The target is the putative mRNA interferase YoeB from Bacteroidota.

Target sequence: MEVVYKEKALKDLLYWKKSGDLNAQHKISKLVYDIQLHPKTGLGKPEELKYELSGLWSRKIDKKNRLIYEIHKDCIHILSMLGHYSDK

Starting nanobody, numbered sequentially along the chain: QVQLQESGGGLVQAGGSLRLSCAAAGRIDSRHWMGWFRQAPGKEREFVGTMYLSSGRAYYADSVKGRFIISRDNAKNTVYLQMNSLKPEDTAVYYCAALRISLPILDLEIYWGQGTQVTVSS

In silico complex, binder last:
Amino acid sequence: MEVVYKEKALKDLLYWKKSGDLNAQHKISKLVYDIQLHPKTGLGKPEELKYELSGLWSRKIDKKNRLIYEIHKDCIHILSMLGHYSDK
Amino acid sequence: QVQLQESGGGLVQAGGSLRLSCAAAGRIDSRHWMGWFRQAPGKEREFVGTMYLSSGRAYYADSVKGRFIISRDNAKNTVYLQMNSLKPEDTAVYYCAALRISLPILDLEIYWGQGTQVTVSS
Repeated sequence: MEVVYKEKALKDLLYWKKSGDLNAQHKISKLVYDIQLHPKTGLGKPEELKYELSGLWSRKIDKKNRLIYEIHKDCIHILSMLGHYSDK
Repeated sequence: QVQLQESGGGLVQAGGSLRLSCAAAGRIDSRHWMGWFRQAPGKEREFVGTMYLSSGRAYYADSVKGRFIISRDNAKNTVYLQMNSLKPEDTAVYYCAALRISLPILDLEIYWGQGTQVTVSS
């Protein structure tokens, strides 16, 4: 499956690169690869989100951060990878 | 290293068409994504569409599907945005972007153009 990075996801990737947090960067890399192979199962406790976030999916990067994505027929949309949706 | 230069912006009447170009200077290869984002005054920059250069497959935001078409000229390292049936709501600065991410180890290359203004009058 092909991957599409939306603007917030691109900004978040820049943040992670600049941060020097290699553990998070490697986890993000593994998560994106895993999502491409099996978008609903696998690494990072895949979870389908509810309410105003219904239709979106989450994978755990670390305690504070989640990778948020959308599953489409032929591709994956990565929406964000910084912060946690429940902190709101 | 990649540099991006947008062109083709301007003023157009609602219902009209406009074609943006994004020329890439430097090393672009088939593992790059190239695409378009836009930012209207007072709003966040939003996704318009992107193309994976290996497959040539394009993906669009819902707001532009059926009206905007991304294409490329393989010989020139140039990506185009054909904008049809333009609406005043399409008024924005349009940015070209190129992205390459190497997996499984993250190695991120992100490049942005300077932007080109598109104004759609009613």

Every structure and binding outcome described here comes from a computer prediction, and none has been measured.

The first mutant is R57G/I101L, which removes a long, charged side chain from the nanobody's CDR2 loop and swaps a hydrophobic residue in CDR3 for its isomer. The starting design has no reliable placement on the target, so neither original residue has a known partner. The predicted summary for R57G/I101L: a neutral change. The placement is still uncertain, and the starting design remains the running best.

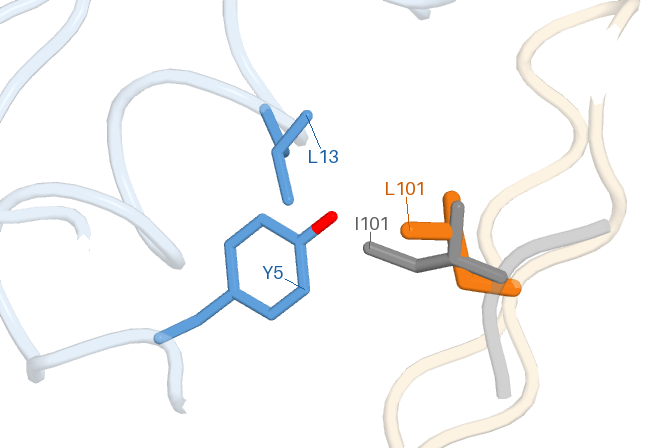
I101L near the target's Y5 and L13, with the old side chain in gray, the new one in orange and target residues in blue. In every panel, a dashed line is a polar contact in that particular model; some don't hold up in repeat predictions, and the text doesn't count them.

T50I/L103Q makes a CDR2 position more hydrophobic and a CDR3 position more polar. Again, the old residues have no contacts we can trust. The predicted interaction between the target and this variant is essentially unaffected. No dependable binding geometry emerges, and both substitutions are dropped.

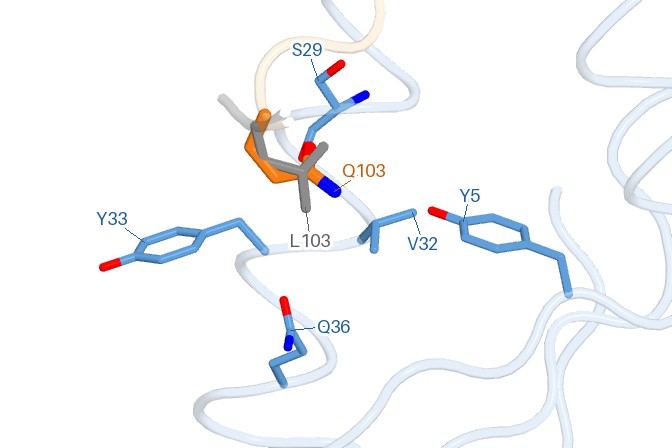
L103Q with the target's Y5, S29, V32, Y33 and Q36.

T50F/R57N puts an aromatic ring and a small amide into CDR2, replacing two residues with no established partners. With T50F/R57N applied, binding to the target is predicted to stay about the same. The model still cannot place the nanobody with confidence, so the running best is unchanged.

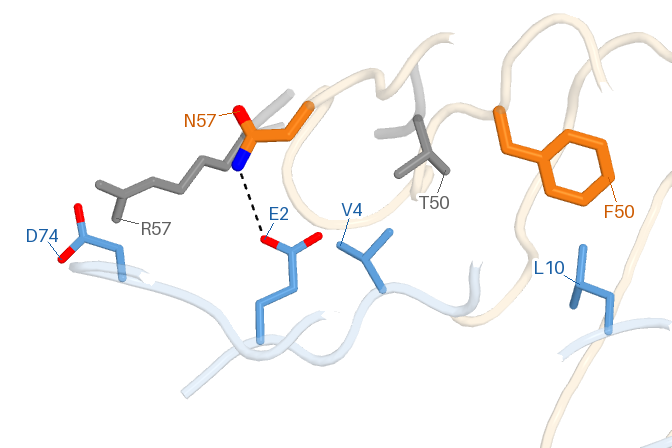
T50F and R57N with the target's E2, V4, L10 and D74.

Y59M/L103F takes a ring out of CDR2 and adds one to CDR3, where the original contacts are likewise unknown. The predicted summary for Y59M/L103F: no real difference. Neither substitution is kept. With no settled interface, a tie says little about whether these positions could matter.

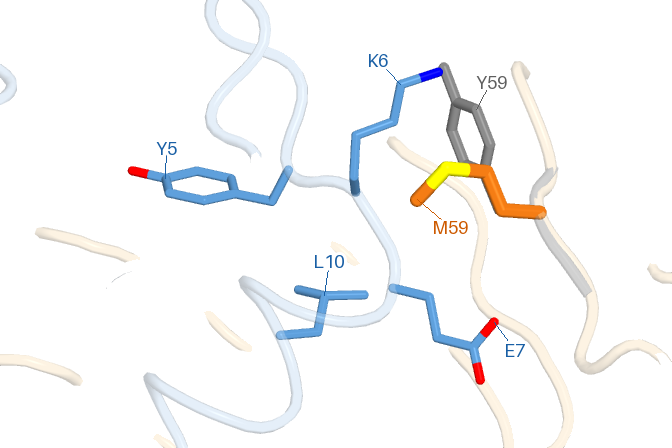
Y59M near the target's Y5, K6, E7 and L10, with the old binder overlaid on the new pose.

R57Y/I110V trades the CDR2 arginine for an aromatic residue and trims one carbon from an isoleucine in CDR3. Neither has an assigned partner. The modelled interaction with the target is about as before. There is still no convincing pose, and the starting design stays.

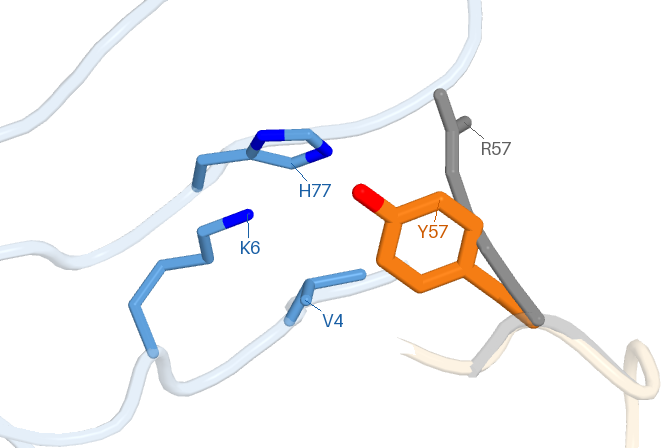
R57Y near the target's V4, K6 and H77, with the old binder overlaid on the new pose.

Y52F/L106Y removes a hydroxyl in CDR2 and replaces a CDR3 leucine with a larger ring, again at positions without reliable contacts. With Y52F/L106Y applied, predicted binding is greatly enhanced, and this mutant becomes the running best. The nanobody now has a defined pose. Its F52 lies against E2 and V4 at the target's N-terminus, while its Y106 grazes K17 and Q25 on the target's helices. Nonpolar contact at the N-terminal strand may help settle the binder, but the substitutions arrive together and neither can take the credit alone.

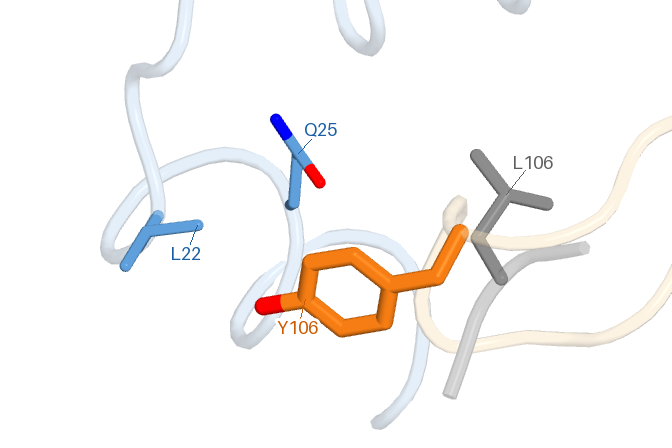
L106Y near the target's L22 and Q25, with the old binder overlaid on the new pose.

L108I moves the branch point of a CDR3 side chain that rests on the target's L13, L14 and K17. The predicted summary for L108I: an improvement, which joins the running best. I108 touches the same helical residues. Elsewhere, the binder's W33 picks up target E2, and its F52 eases away from E2 and V4. Isoleucine branches closer to the backbone and might hold the loop in a better shape, though the contacts alone do not explain the gain.

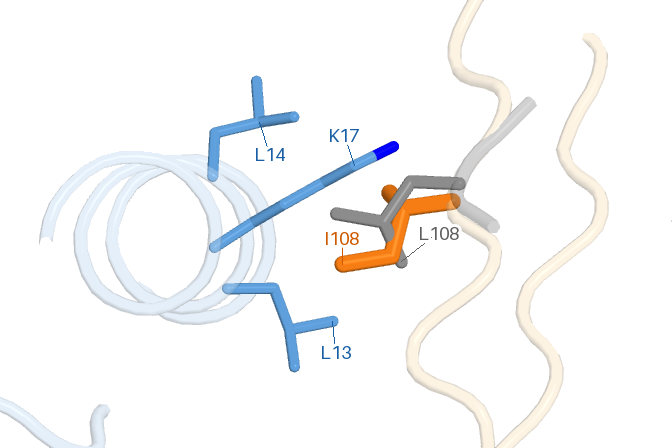
L108I with the target's L13, L14 and K17.

F52H/P104S changes two lightly engaged binder residues: F52 only brushes target E2, and P104 in CDR3 only brushes target S29. The predicted interaction suffers badly, and the mutant is discarded. The nanobody adopts a different pose, in which H52 hydrogen-bonds to the target's E2 and V3 backbone and lies along E2, V3 and V4. S104 has no lasting contact. Losing the rigid proline may loosen CDR3, or the more polar ring may favor a poorer arrangement. Either way, new hydrogen bonds do not guarantee a better design.

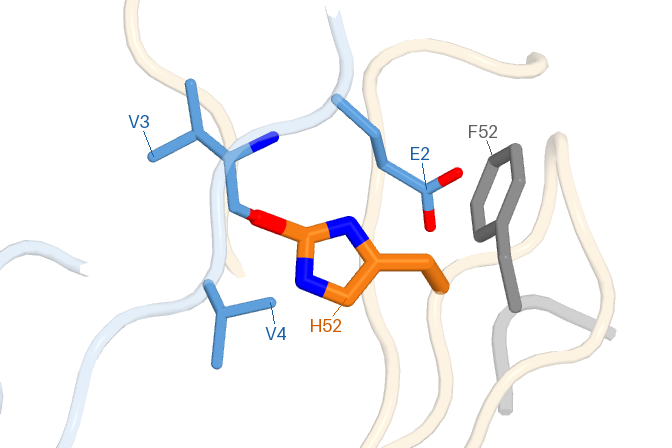
F52H with the target's E2, V3 and V4.

R57Q neutralizes the CDR2 arginine, which in the running best forms a salt bridge with target D74. With R57Q applied, binding is expected to be sharply reduced, so the arginine stays. The model can no longer place the binder reliably. Glutamine can hydrogen-bond but cannot pair charges with aspartate, which suggests that the salt bridge helps anchor this pose. The earlier mutants at position 57 had no settled pose to lose, which may be why they tied.

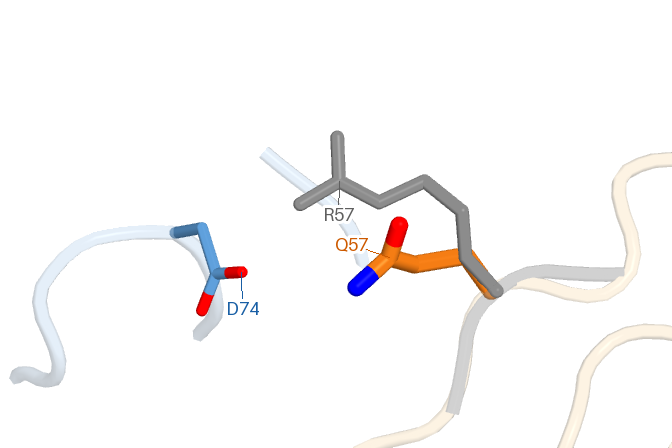
R57Q near the target's D74, with the variant overlaid on the earlier design's pose.

W33L/F52G removes two aromatic rings from the binder. W33, in CDR1, covers the target's E2 and V4, and F52 makes glancing contact with E2. The predicted summary for W33L/F52G: a major setback, and the running best holds. In the different pose that results, L33 meets target Y5 and G52 hardly reaches E2. Removing both rings probably leaves too little surface against the N-terminal strand, although their separate roles cannot be read from this mutant.

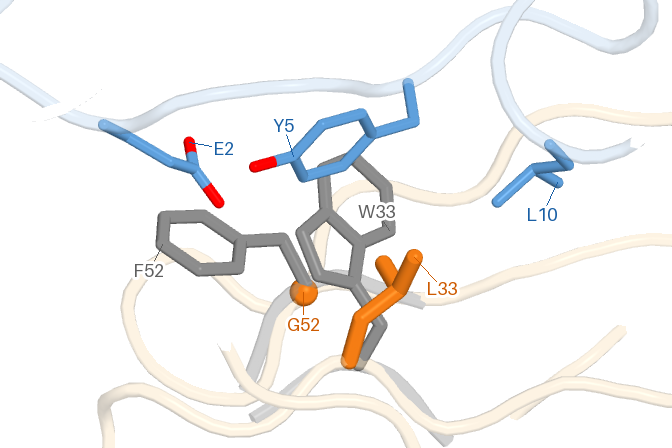
W33L and F52G near the target's E2, Y5 and L10, with the old binder overlaid on the new pose.

I101Y enlarges a CDR3 residue that touches both Y5 on the target's strand and L13 on its helix. The modelled interaction suffers, and I101 is retained. Y101 keeps Y5 but exchanges L13 for V3, and the pose shifts. The binder gains a salt bridge from E44 to target K11, plus F52 contacts with E2 and V3. It loses the salt bridge from its R45 to target E7, along with W33's hold on E2 and V4. The ring seems too bulky to sit between strand and helix without displacing the nanobody.

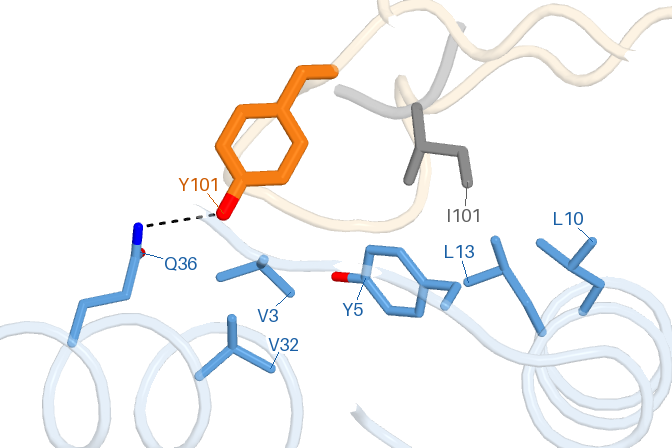
I101Y with the target's V3, Y5, L10, L13, V32 and Q36.

I108M puts a flexible, unbranched chain in place of the isoleucine lying against target L13, L14 and K17. With I108M applied, predicted binding falls steeply, and the substitution is rejected. M108 keeps L13 and forms a backbone hydrogen bond to K17, but loses L14. As the pose shifts, the binder's L103 and I105 find new partners, while its W33 loses target E2, its L99 loses L10 and its R45 loses the salt bridge to E7. Methionine probably lacks the compact shape that seats this loop.

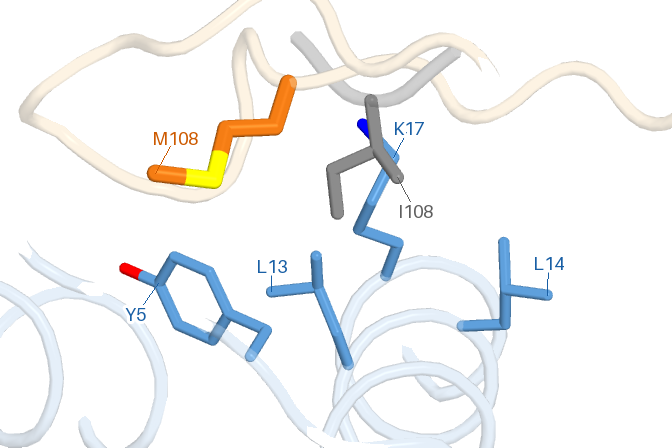
I108M with the target's Y5, L13, L14 and K17.

I110M makes the same exchange further along CDR3, where isoleucine spans target L10 and L14. The predicted summary for I110M: a large setback, so I110 stays. M110 touches only L14, and the pose shifts. The binder makes new contacts with the target's E2 and Y5, but its framework residues F37 and R45 no longer lie against E7. Methionine is hydrophobic too, so the likely problem is its shape and flexibility.

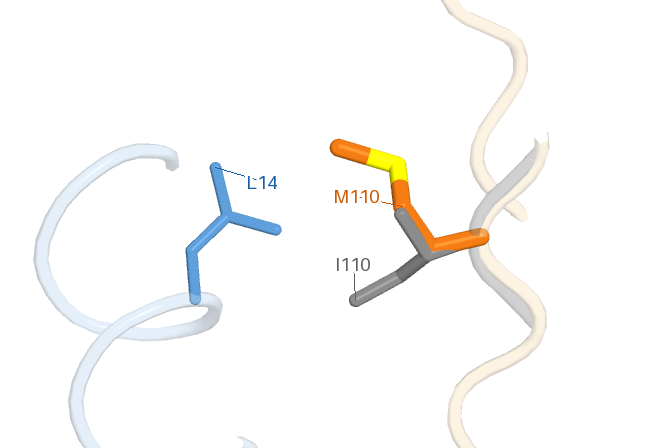
I110M near the target's L14, with the old binder overlaid on the new pose.

W33T/Y106F shrinks the CDR1 tryptophan that covers target E2 and V4. It also removes the hydroxyl from Y106, which in the running best nestles among target L13, W16, K17 and Q25. The predicted interaction benefits, and this mutant is the new running best. T33 has no steady contact, but the binder's F52 now lies against E2 and V3, and its S55 hydrogen-bonds to E2. F106 keeps the tyrosine's partners, adds I28 and makes a backbone hydrogen bond to K17. Phenylalanine may fit this largely hydrophobic site better, and threonine may give CDR2 room to approach, but neither effect is tested separately.

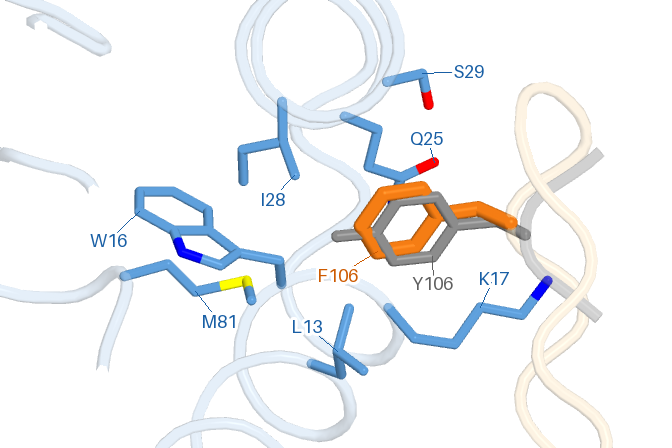
Y106F with the target's L13, W16, K17, Q25, I28, S29 and M81.

F52K/I110M replaces the binder's ring against target E2 and V3 with a positive charge, and its isoleucine on L10 and L14 with methionine. With both applied, binding is predicted to be much weaker, and neither is kept. K52 scarcely touches E2 and forms no salt bridge with it. M110 reaches L10, L13 and L14, yet the binder's F37 loses target K6, its T50 loses V4 and its S55 loses the hydrogen bond to E2. I110M was already unfavorable alone in the previous running best, so the lysine need not be the cause.

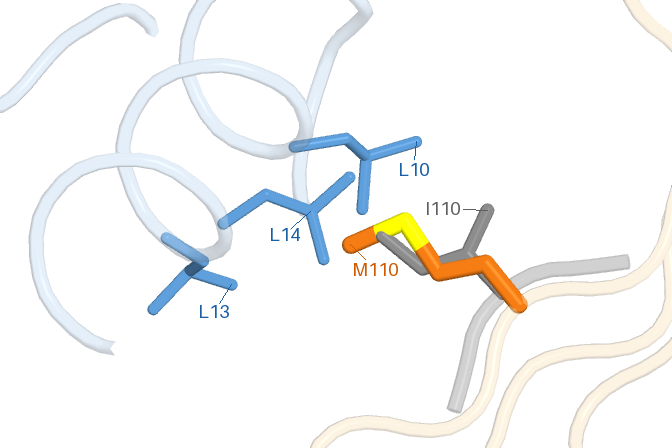
I110M with the target's L10, L13 and L14.

F52G/I108Y removes the side chain that meets target E2 and V3, and puts a ring in place of I108, which now rests on L13 and L14. The predicted summary for F52G/I108Y: a setback, leaving the running best as it is. G52 only skims E2, and Y108 touches L13 and K17 but misses L14. The binder's L103 and I105 gain contacts, while its F37, T50 and L99 lose target K6, V4 and L10, respectively. The new contacts apparently fail to make up for those losses, and either substitution could be responsible.

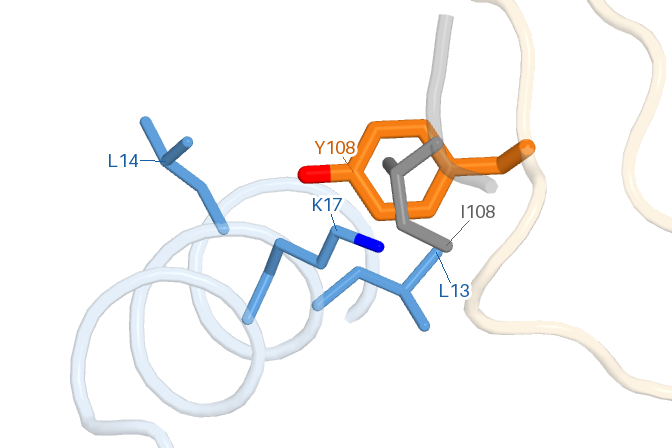
I108Y with the target's L13, L14 and K17.

F52L/I108V puts smaller hydrophobic residues at the same binder positions, which face target E2 and V3, and L13 and L14. The modelled interaction suffers heavily, and the mutant is set aside. L52 keeps E2 but loses V3. V108 holds both leucines and adds a backbone hydrogen bond to K17, while the binder's F37 loses target K6. Smaller side chains may fill these sites less well, but such modest contact changes do not fully explain so large a drop.

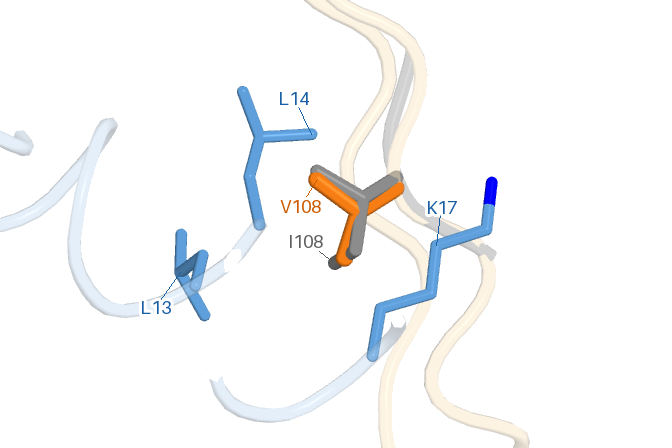
I108V with the target's L13, L14 and K17.

F52I/Y59E changes two CDR2 rings. F52 meets target E2 and V3, while Y59 hydrogen-bonds to E2 and lies against E2, V4, D74 and C75. With F52I/Y59E applied, binding is expected to be greatly reduced, and both rings stay. I52 touches only E2. E59 keeps V4 and C75 and hydrogen-bonds to target H77, but lets go of E2 and D74, and the binder's T50 loses V4. A negative charge plausibly sits poorly near those two acidic residues, though the loss of F52 may contribute too.

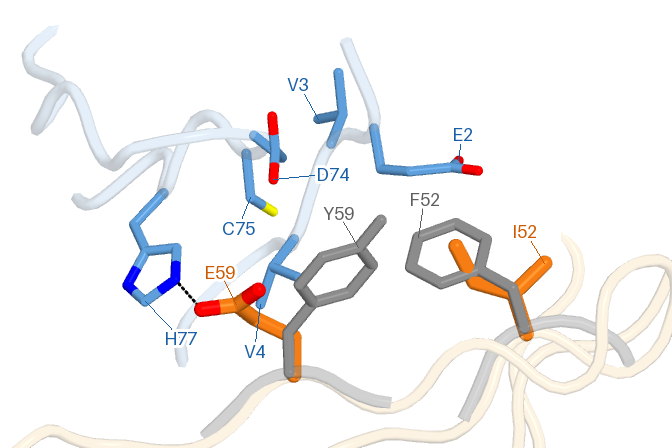
F52I and Y59E with the target's E2, V3, V4, D74, C75 and H77.

The best design overall is the W33T/Y106F mutant, which differs from the start by W33T/Y52F/L106F/L108I. It has a confidently modelled interface and is predicted to bind far better than the starting nanobody.

Final sequence: QVQLQESGGGLVQAGGSLRLSCAAAGRIDSRHTMGWFRQAPGKEREFVGTMFLSSGRAYYADSVKGRFIISRDNAKNTVYLQMNSLKPEDTAVYYCAALRISLPIFDIEIYWGQGTQVTVSS

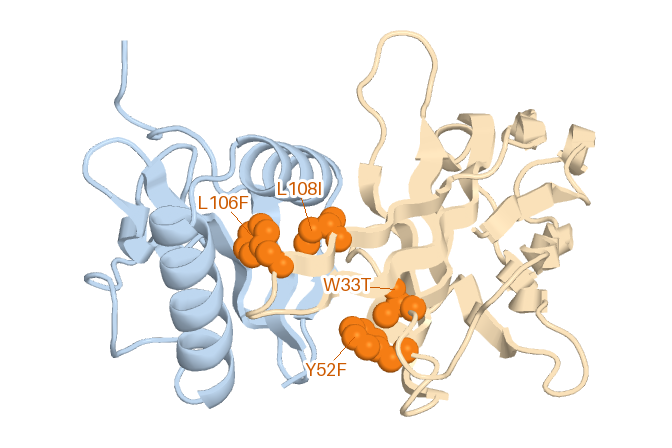
The final complex, with the target in pale blue, the binder in pale orange and side chains that differ from the start as orange spheres.

The predictions favor a binder that covers the target's hydrophobic helical face and its N-terminal strand together. On the helical side, they favor compact, branched residues in CDR3: I101 between target Y5 and L13, I108 on L13 and L14, and I110 on L10 and L14. The best design also sets F106 among target L13, W16, K17, Q25 and I28, with its L103 against S29 and V32, and its L99 and W112 against L10.

Along the strand, the favored design uses aromatic rings, with F52 on target E2 and V3, Y59 across E2, V4, D74 and C75, and framework residues F37 and F47 along the stretch from V4 to L10. Position 33 can be small. The target's acidic residues get polar partners: the binder's S55 and Y59 hydrogen-bond to E2, and its R45 pairs with E7. R57 is also worth keeping, although its salt bridge to D74 is not among the final design's contacts.

The predictions argue against methionine at binder positions 108 and 110, tyrosine at 101 and glutamine at 57. Replacing F52 or putting an acid at 59 also looks risky, though those changes were only tried alongside others. Extra contacts are no reason to keep a substitution if it pulls the binder away from the target's strand or from E7 and L10.